Q: The target is the LpdD-like chaperone-like domain-containing protein from Methanosalsum.

Target sequence: MPSMIKRVGRAKLVLEWKNIGGDNVVVLRGGDEHIGATGFAYYDRSSDRVFTDVIKSPGHRETEIAYDGAKHISYVTKTTTVFIAGIHLDNITKSEIRDIVDISYQMIDDLAAILEERA

Starting nanobody, numbered sequentially like the target: QVQLVESGGGLVQAGGSLRLSCAASRRPGIIYGMAWFRQAPGKEREFVAKIRLSYGRTTYGDSVKGRFTISRDNAEYLVYLQMDSLKPEDTAVYYCAASRRLSSSVDESIFSYWGQGTQVTVSS

The two are predicted to dock like this:
């Protein structure tokens, strides 16, 4: 799978993606990896809207990343997106969480630009 | 084009409170965050507060933390700034802004839409 890697302090973030029939499966992972949250987003051409939902614990930062990540990729590419996020670090600090979230969103923005160019 | 319209500005005594509102005139497409900035005469525009629309996560500038509260209505594109314990240093034009970028940055460059601003004057 094509991938993008960024180091954020002690964390290594990996963003991977696969095209499936024009739609996208995207995985953001780091640390002791797992499936923390799964976002699903669908683009509706008639309304120019994206309908998004997420499965996993509400209020977790992975939940937010999976929700907004799926929404953003779907809107930019006018496709369906599954976004899987799984990042875990033992004894993570508030500063580390902020930095990881900031870089995760930057990586998603960069991916959206790559996918928009190929569309 | 989306227009952001601020309201609620005015003159208030130090120690008082004021609530600003910001609404989009049209549906703005995909917006991930909304924010308030302010600019005092002769100063650079500074970040006041930001709210992320998906789950309501908030960020505050150091000078207003603990005194100001950003919030949103159940409507996706209506935000408020509750300003308590106001000081003369809070006197500024307050601007509403919205971002089409995922970025959690508070830098002005991530915001695509801006209101015309509303004046807040805090008398001593």
């Amino acid at each position: 799978m094509p991938s993008m890697i960024k180091r954020v302090g002690r964390a290594k973030l990996v963003l991977e993606w696969k095209n499936i029939g024009g739609d996208n499966v995207v995985v953001l992972r780091g640390g002791d990896e797992h499936i923390g949250a799964t976002g699903f987003a669908y683009y509706d051409r008639s309304s120019d809207r994206v309908f998004t939902d997420v499965i996993k614990s509400p209020g977790h930062r992975e939940t937010e990343i999976a929700y907004d990540g799926a929404k953003h990729i779907s809107y930019v590419t006018k496709t369906t997106t599954v976004f899987i996020a799984g990042i875990h670090l033992d004894n993570i600090t508030k500063s580390e969480i902020r930095d990881i979230v900031d870089i995760s969103y930057q990586m998603i923005d960069d991916l959206a630009a790559i996918l928009e160019e190929r569309a | 084009q989306v227009q952001l319209v601020e309201s609620g500005g005015g003159l208030v005594q130090a120690g008082g409170s004021l609530r600003l509102s910001c609404a989009a005139s049209r549906r703005p497409g995909i917006i991930y965050g909304m924010a308030w900035f302010r600019q005092a005469p002769g100063k650079e525009r500074e970040f006041v507060a930001k709210i992320r629309l998906s789950y309501g996560r908030t960020t505050y500038g150091d000078s207003v933390k603990g005194r100001f509260t950003i919030s949103r209505d159940n409507a996706e594109y209506l935000v408020y700034l509750q300003m308590d314990s106001l000081k003369p240093e809070d006197t500024a034009v307050y601007y509403c802004a919205a971002s089409r970028r995922l970025s959690s940055s508070v830098d002005e460059s991530i915001f695509s839409y801006w209101g015309q601003g509303t004046q807040v004057t805090v008398s001593s």

A: Every structure and change in binding described here is a prediction rather than a measurement.

Q: In the binder's CDR3, Leu102 packs against target Asp68, His72, Tyr105 and Ile108, and Ser104 hydrogen-bonds to target Asp102. Is the L102F, S104T variant predicted to hold the target more tightly?

A: Seemingly not; its grip loosens greatly, and the starting design remains the reference. No reliable bound structure emerges. Phenylalanine may be too bulky for a site that leucine fits, but the two mutations cannot be separated here.

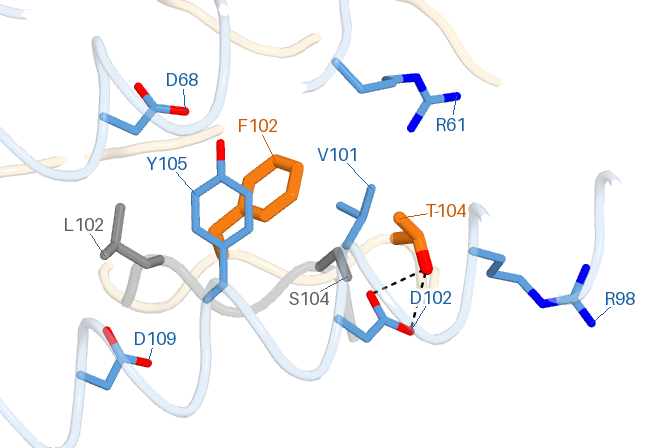
L102F and S104T near target Asp68, Asp102 and Tyr105, with old side chains gray, new ones orange and target residues blue. Each close-up shows one of several predicted models, with close polar atoms joined by dashes; the text follows the consensus of the predictions, so the two can differ.

Q: In CDR2, Arg52 forms salt bridges with target Glu64 and Asp68 and contacts Tyr105. Binder Ser54 rests against target Tyr67 and hydrogen-bonds to Asp68. Is R52Y with S54Q favourable or unfavourable for binding?

A: Unfavourable, by prediction. Tyr52 makes no lasting contact, and Gln54 only grazes target Tyr67, Asp68 and Lys71. Losing a positive charge between two carboxylates is a likely cost, though the longer glutamine may contribute.

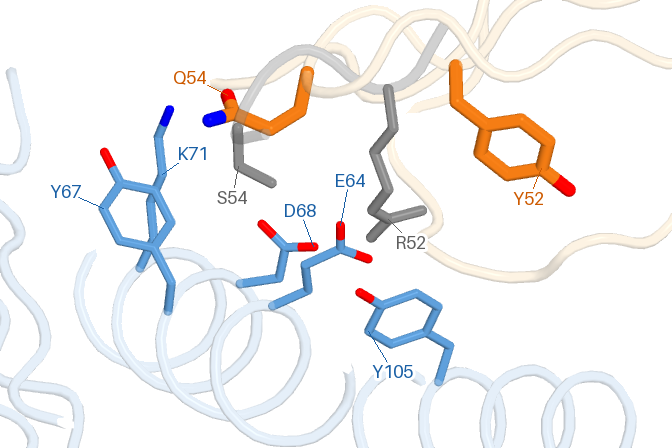
R52Y and S54Q with target Glu64, Tyr67, Asp68, Lys71 and Tyr105.

Q: Arg57 in CDR2 forms a salt bridge with target Glu64 but also lies against target Arg61. Ser112 in CDR3 has no lasting contact. Does the R57T, S112A variant lose or gain affinity?

A: It gains predicted affinity and becomes the reference. Thr57 hydrogen-bonds to target Glu64, Ala112 stays off the interface, and the backbone of binder Leu102 gains a hydrogen bond to target Asp109. Threonine plausibly keeps a polar link without placing two positive charges together, although an indirect effect of S112A remains possible.

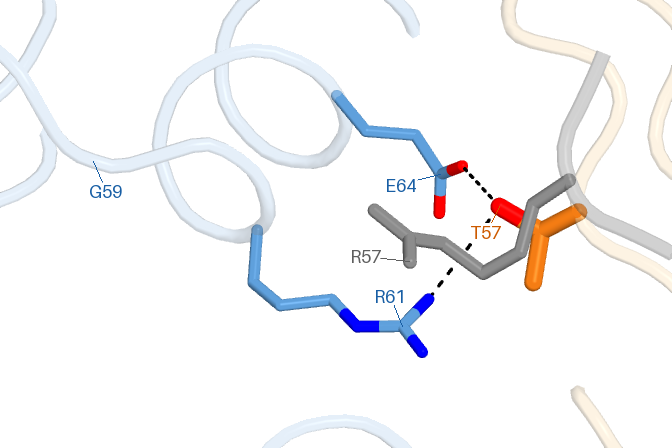
R57T with target Gly59, Arg61 and Glu64.

Q: Ser103 in CDR3 hydrogen-bonds through its backbone to target Asp109. True or false: S103D strengthens binding.

A: False; predicted binding gets much weaker, and the complex has no dependable arrangement. A backbone bond does not require serine, so the likelier problem is the new negative charge close to target Asp109.

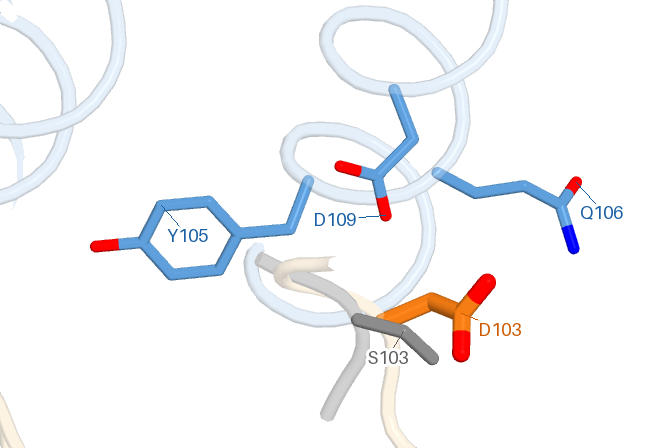
S103D with target Tyr105, Gln106 and Asp109.

Q: Tyr55 in CDR2 packs against target Thr63, Glu64 and Tyr67, while Arg101 in CDR3 forms a salt bridge with target Asp109. Does the Y55R, R101H variant enhance binding?

A: No, it sharply reduces predicted binding, leaving no trustworthy placement on the target. Arginine gives up the aromatic ring, and histidine, being shorter and mostly uncharged, is a poor salt-bridge partner. Either loss could be responsible.

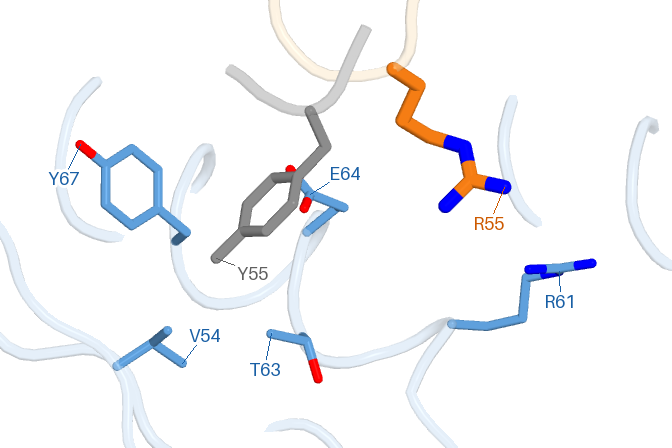
Y55R with target Arg61, Thr63, Glu64 and Tyr67.

Q: Ile30 in CDR1 sits against target Lys71 and Tyr75, and binder Arg52 pairs with target Glu64 and Asp68. After I30D and R52Y, does binding go down?

A: Yes, it is predicted to go down steeply, and the binding mode becomes uncertain. Aspartate puts a charge where a nonpolar side chain packs, and tyrosine cannot form arginine's salt bridges. Both variants containing R52Y fare poorly, but neither isolates it.

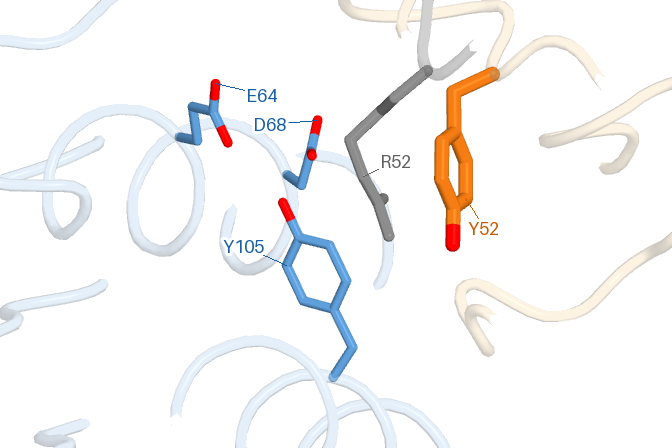
R52Y with target Glu64, Asp68 and Tyr105.

Q: Asp107 in CDR3 makes no persistent contact with the target. Does the D107S variant hold on more tightly?

A: Seemingly yes, by prediction, and it becomes the reference. Ser107 makes no persistent contact either, so contacts do not explain the gain. Removing a negative charge might ease the approach to an acidic surface, or the loop might settle differently.

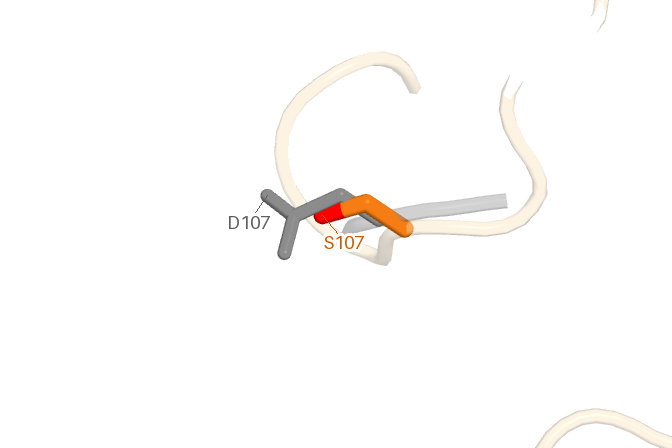
D107S, with no target residue near enough to be drawn.

Q: Binder Thr57 hydrogen-bonds to target Glu64, and binder Ser104 touches and hydrogen-bonds to target Asp102. Is T57R with S104Y favourable or unfavourable?

A: Strongly unfavourable in the prediction. Arg57 regains its salt bridge with target Glu64 and its proximity to Arg61, while binder Arg52 loses its hold on Glu64. Tyr104 lies against target Val101, Asp102 and Tyr105 without the hydrogen bond. Renewed repulsion and a ring that shifts the binder could both contribute.

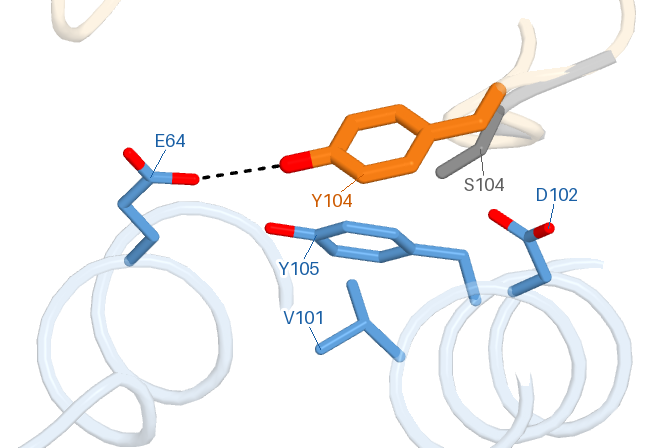
S104Y with target Glu64, Val101, Asp102 and Tyr105.

Q: Binder Ser54 touches target Tyr67 and hydrogen-bonds to Asp68. Does the S54F variant lose or gain affinity relative to the reference?

A: It loses a great deal of predicted affinity. Phe54 reaches target Tyr67, Asp68, Lys71 and His72, but the serine's hydrogen bond is gone. Binder Ile30 and Tyr32 lose contact with target Lys71, and Tyr32 loses its bond to the His72 backbone. The ring seems to crowd out CDR1, so touching more of the target need not mean fitting it better.

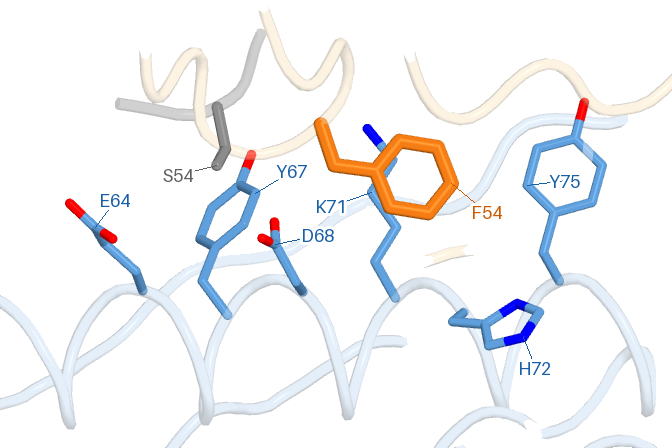
S54F with target Tyr67, Asp68, Lys71 and His72.

Q: Tyr32 in CDR1 packs against target Lys71 and His72, hydrogen-bonding to both the side chain and backbone of His72. Binder Ser104 bonds to target Asp102. True or false: Y32W with S104T strengthens binding.

A: False; predicted binding gets weaker. Thr104 keeps serine's contacts. Trp32 adds packing on target Asp68 but lacks the bond to the His72 backbone, and binder Arg52 and Ser54 lose target Glu64 and Tyr67, respectively. The contacts point toward the larger ring as the disturbance, without clearing S104T.

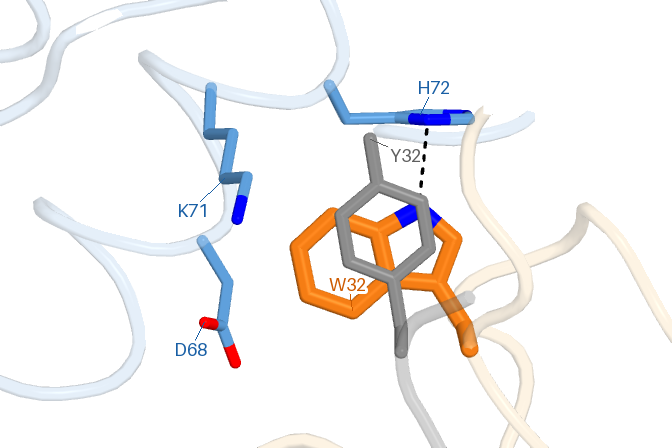
Y32W with target Asp68, Lys71 and His72.

Q: Arg100 in CDR3 only brushes target His72, while binder Ser104 hydrogen-bonds to target Asp102. Does the R100S, S104D variant enhance binding?

A: No, predicted binding falls a long way. Ser100 has no lasting contact, and Asp104 leaves target Asp102 for a salt bridge with Arg61. Binder Tyr32, Ser54 and Tyr55 lose contacts with target His72, Asp68 and Tyr67, respectively. Both mutations make the loop more negative, which probably suits this acidic surface poorly despite the new salt bridge.

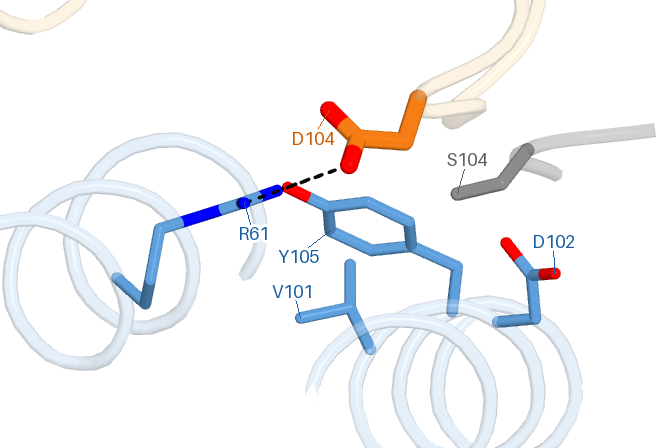
S104D with target Arg61, Val101, Asp102 and Tyr105.

Q: Ile110 in CDR3 has no stable contact with the target. After I110V, does binding go down?

A: No, predicted binding stays level, and the reference is unchanged. Val110 also stays clear of the target, so trimming one methyl group there appears to matter little.

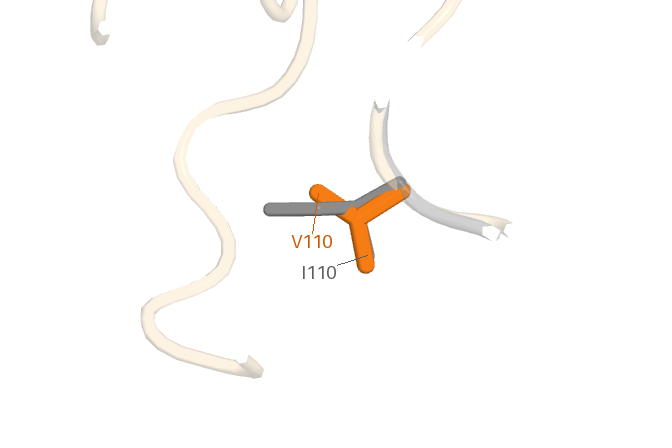
I110V, with no target residue within drawing range.

Q: Binder Tyr32 hydrogen-bonds to the side chain and backbone of target His72, and binder Ser54 to target Asp68. Does the Y32H, S54A variant hold on more tightly?

A: Seemingly not; its predicted grip loosens. His32 still packs against target Lys71 and His72 and bonds to the latter, but misses its backbone, as tryptophan does. Ala54 keeps target Tyr67 but cannot bond to Asp68. Each mutation removes a hydroxyl and a hydrogen bond, and either could explain the decline.

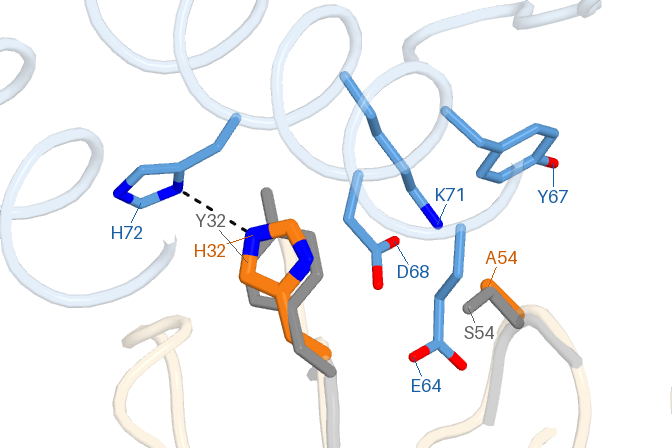
Y32H and S54A with target Tyr67, Asp68, Lys71 and His72.

Q: Binder Ser103 contacts target Asp109 through a backbone hydrogen bond. Is S103F favourable or unfavourable?

A: Neither; it looks neutral in the prediction and is not carried forward. Phe103 keeps that bond and packs against target Asp102, Tyr105 and Gln106, while binder Ser104 loses its contacts with Asp102. The gain and loss may cancel. Since a large ring is tolerated, charge rather than size probably explains the result with S103D.

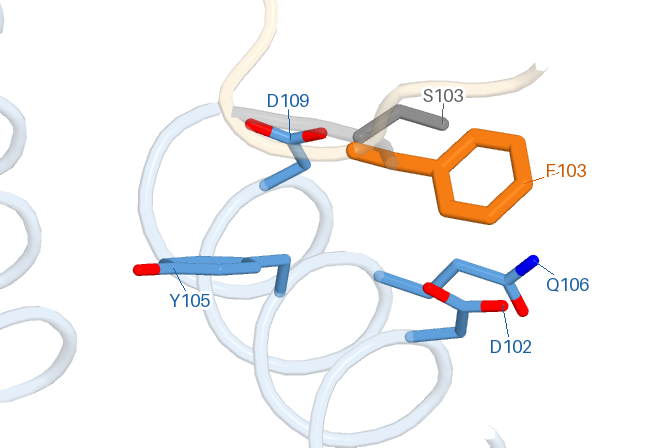
S103F with target Asp102, Tyr105, Gln106 and Asp109.

Q: In the reference, binder Ile30 packs against target Val50, Lys71 and Tyr75, and binder Thr57 hydrogen-bonds to target Glu64. Does the I30V, T57I variant lose or gain affinity?

A: It loses predicted affinity. The shorter Val30 reaches only target Tyr75, and Ile57 rests against target Arg61 with no hydroxyl to offer Glu64. Reduced packing and the missing hydrogen bond are both plausible causes.

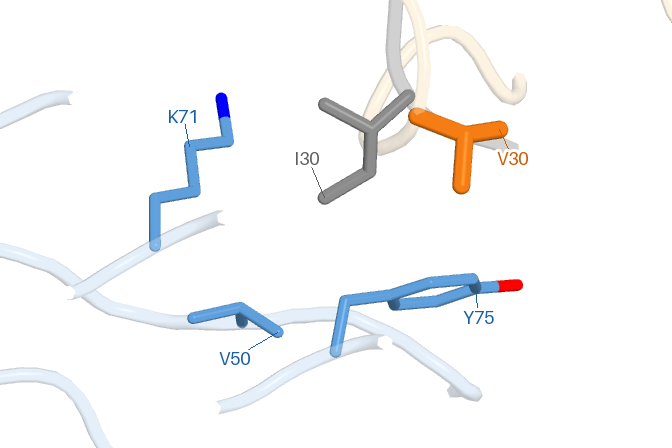
I30V with target Val50, Lys71 and Tyr75.

Q: Binder Ile30 lies against target Val50, Lys71 and Tyr75, and binder Tyr55 against target Thr63, Glu64 and Tyr67. True or false: I30Y with Y55F strengthens binding.

A: True, predicted binding improves, and this variant becomes the reference. Tyr30 keeps isoleucine's packing partners and adds a hydrogen bond to the backbone of target Val50. The backbone of binder Gly29 gains one to target Tyr75. Phe55 retains tyrosine's contacts, suggesting that the hydroxyl there is dispensable. The new bonds make I30Y the likelier contributor, though neither mutation appears alone.

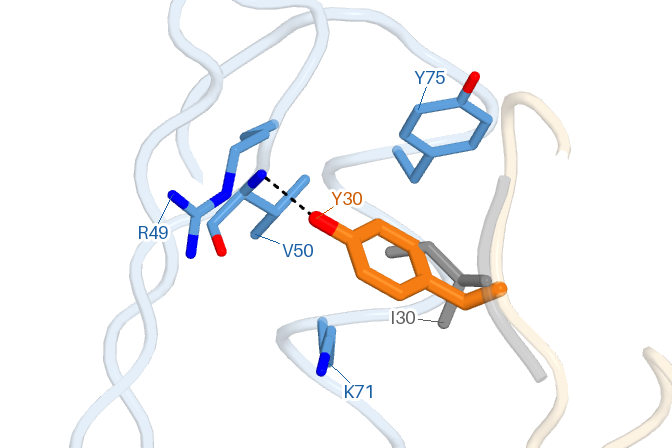
I30Y with target Arg49, Val50, Lys71 and Tyr75.

Q: Which design comes out best overall?

A: The one carrying I30Y, Y55F, R57T, D107S and S112A. It is predicted to bind far better than the starting nanobody, and its modelled interface is reliable.

Final sequence: QVQLVESGGGLVQAGGSLRLSCAASRRPGYIYGMAWFRQAPGKEREFVAKIRLSFGTTTYGDSVKGRFTISRDNAEYLVYLQMDSLKPEDTAVYYCAASRRLSSSVSESIFAYWGQGTQVTVSS

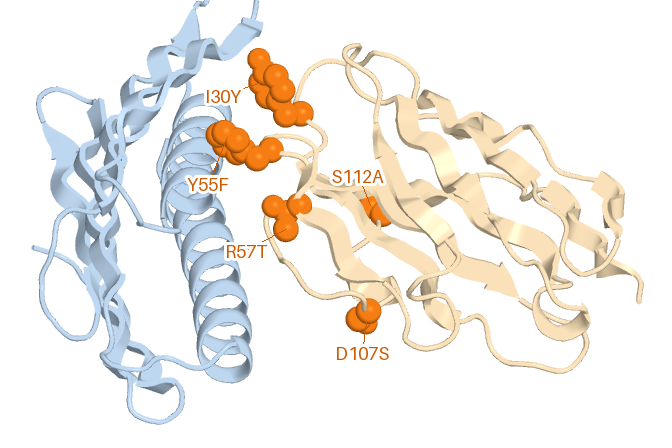
The whole final complex, with the target pale blue, the binder pale orange and the side chains that differ from the start as orange spheres.

Q: What does this target want from a binder?

A: The predictions favour a binder that packs along the target helix bearing Glu64, Asp68 and His72 while complementing its acidic groups. In CDR1, they favour tyrosine at 30, reaching target Val50 and Tyr75, and tyrosine at 32, bonding to the side chain and backbone of target His72.

In CDR2, they favour arginine at 52 for target Glu64 and Asp68, a small serine at 54 for Asp68, an aromatic ring at 55 against Tyr67, and an uncharged threonine at 57 for Glu64.

In CDR3, they favour arginine at 101 for target Asp109, leucine at 102 among target His72, Tyr105 and Ile108, and serine at 104 for target Asp102. Binder position 103 bonds through its backbone and accepts serine or phenylalanine, while 107 does better with serine than aspartate.

The predictions argue against added negative charge in CDR3, bulk at binder position 54, and a positive charge beside target Arg61. The preferences at 54, 103 and 107 have support from single mutations; the others rest on paired mutations and are less certain.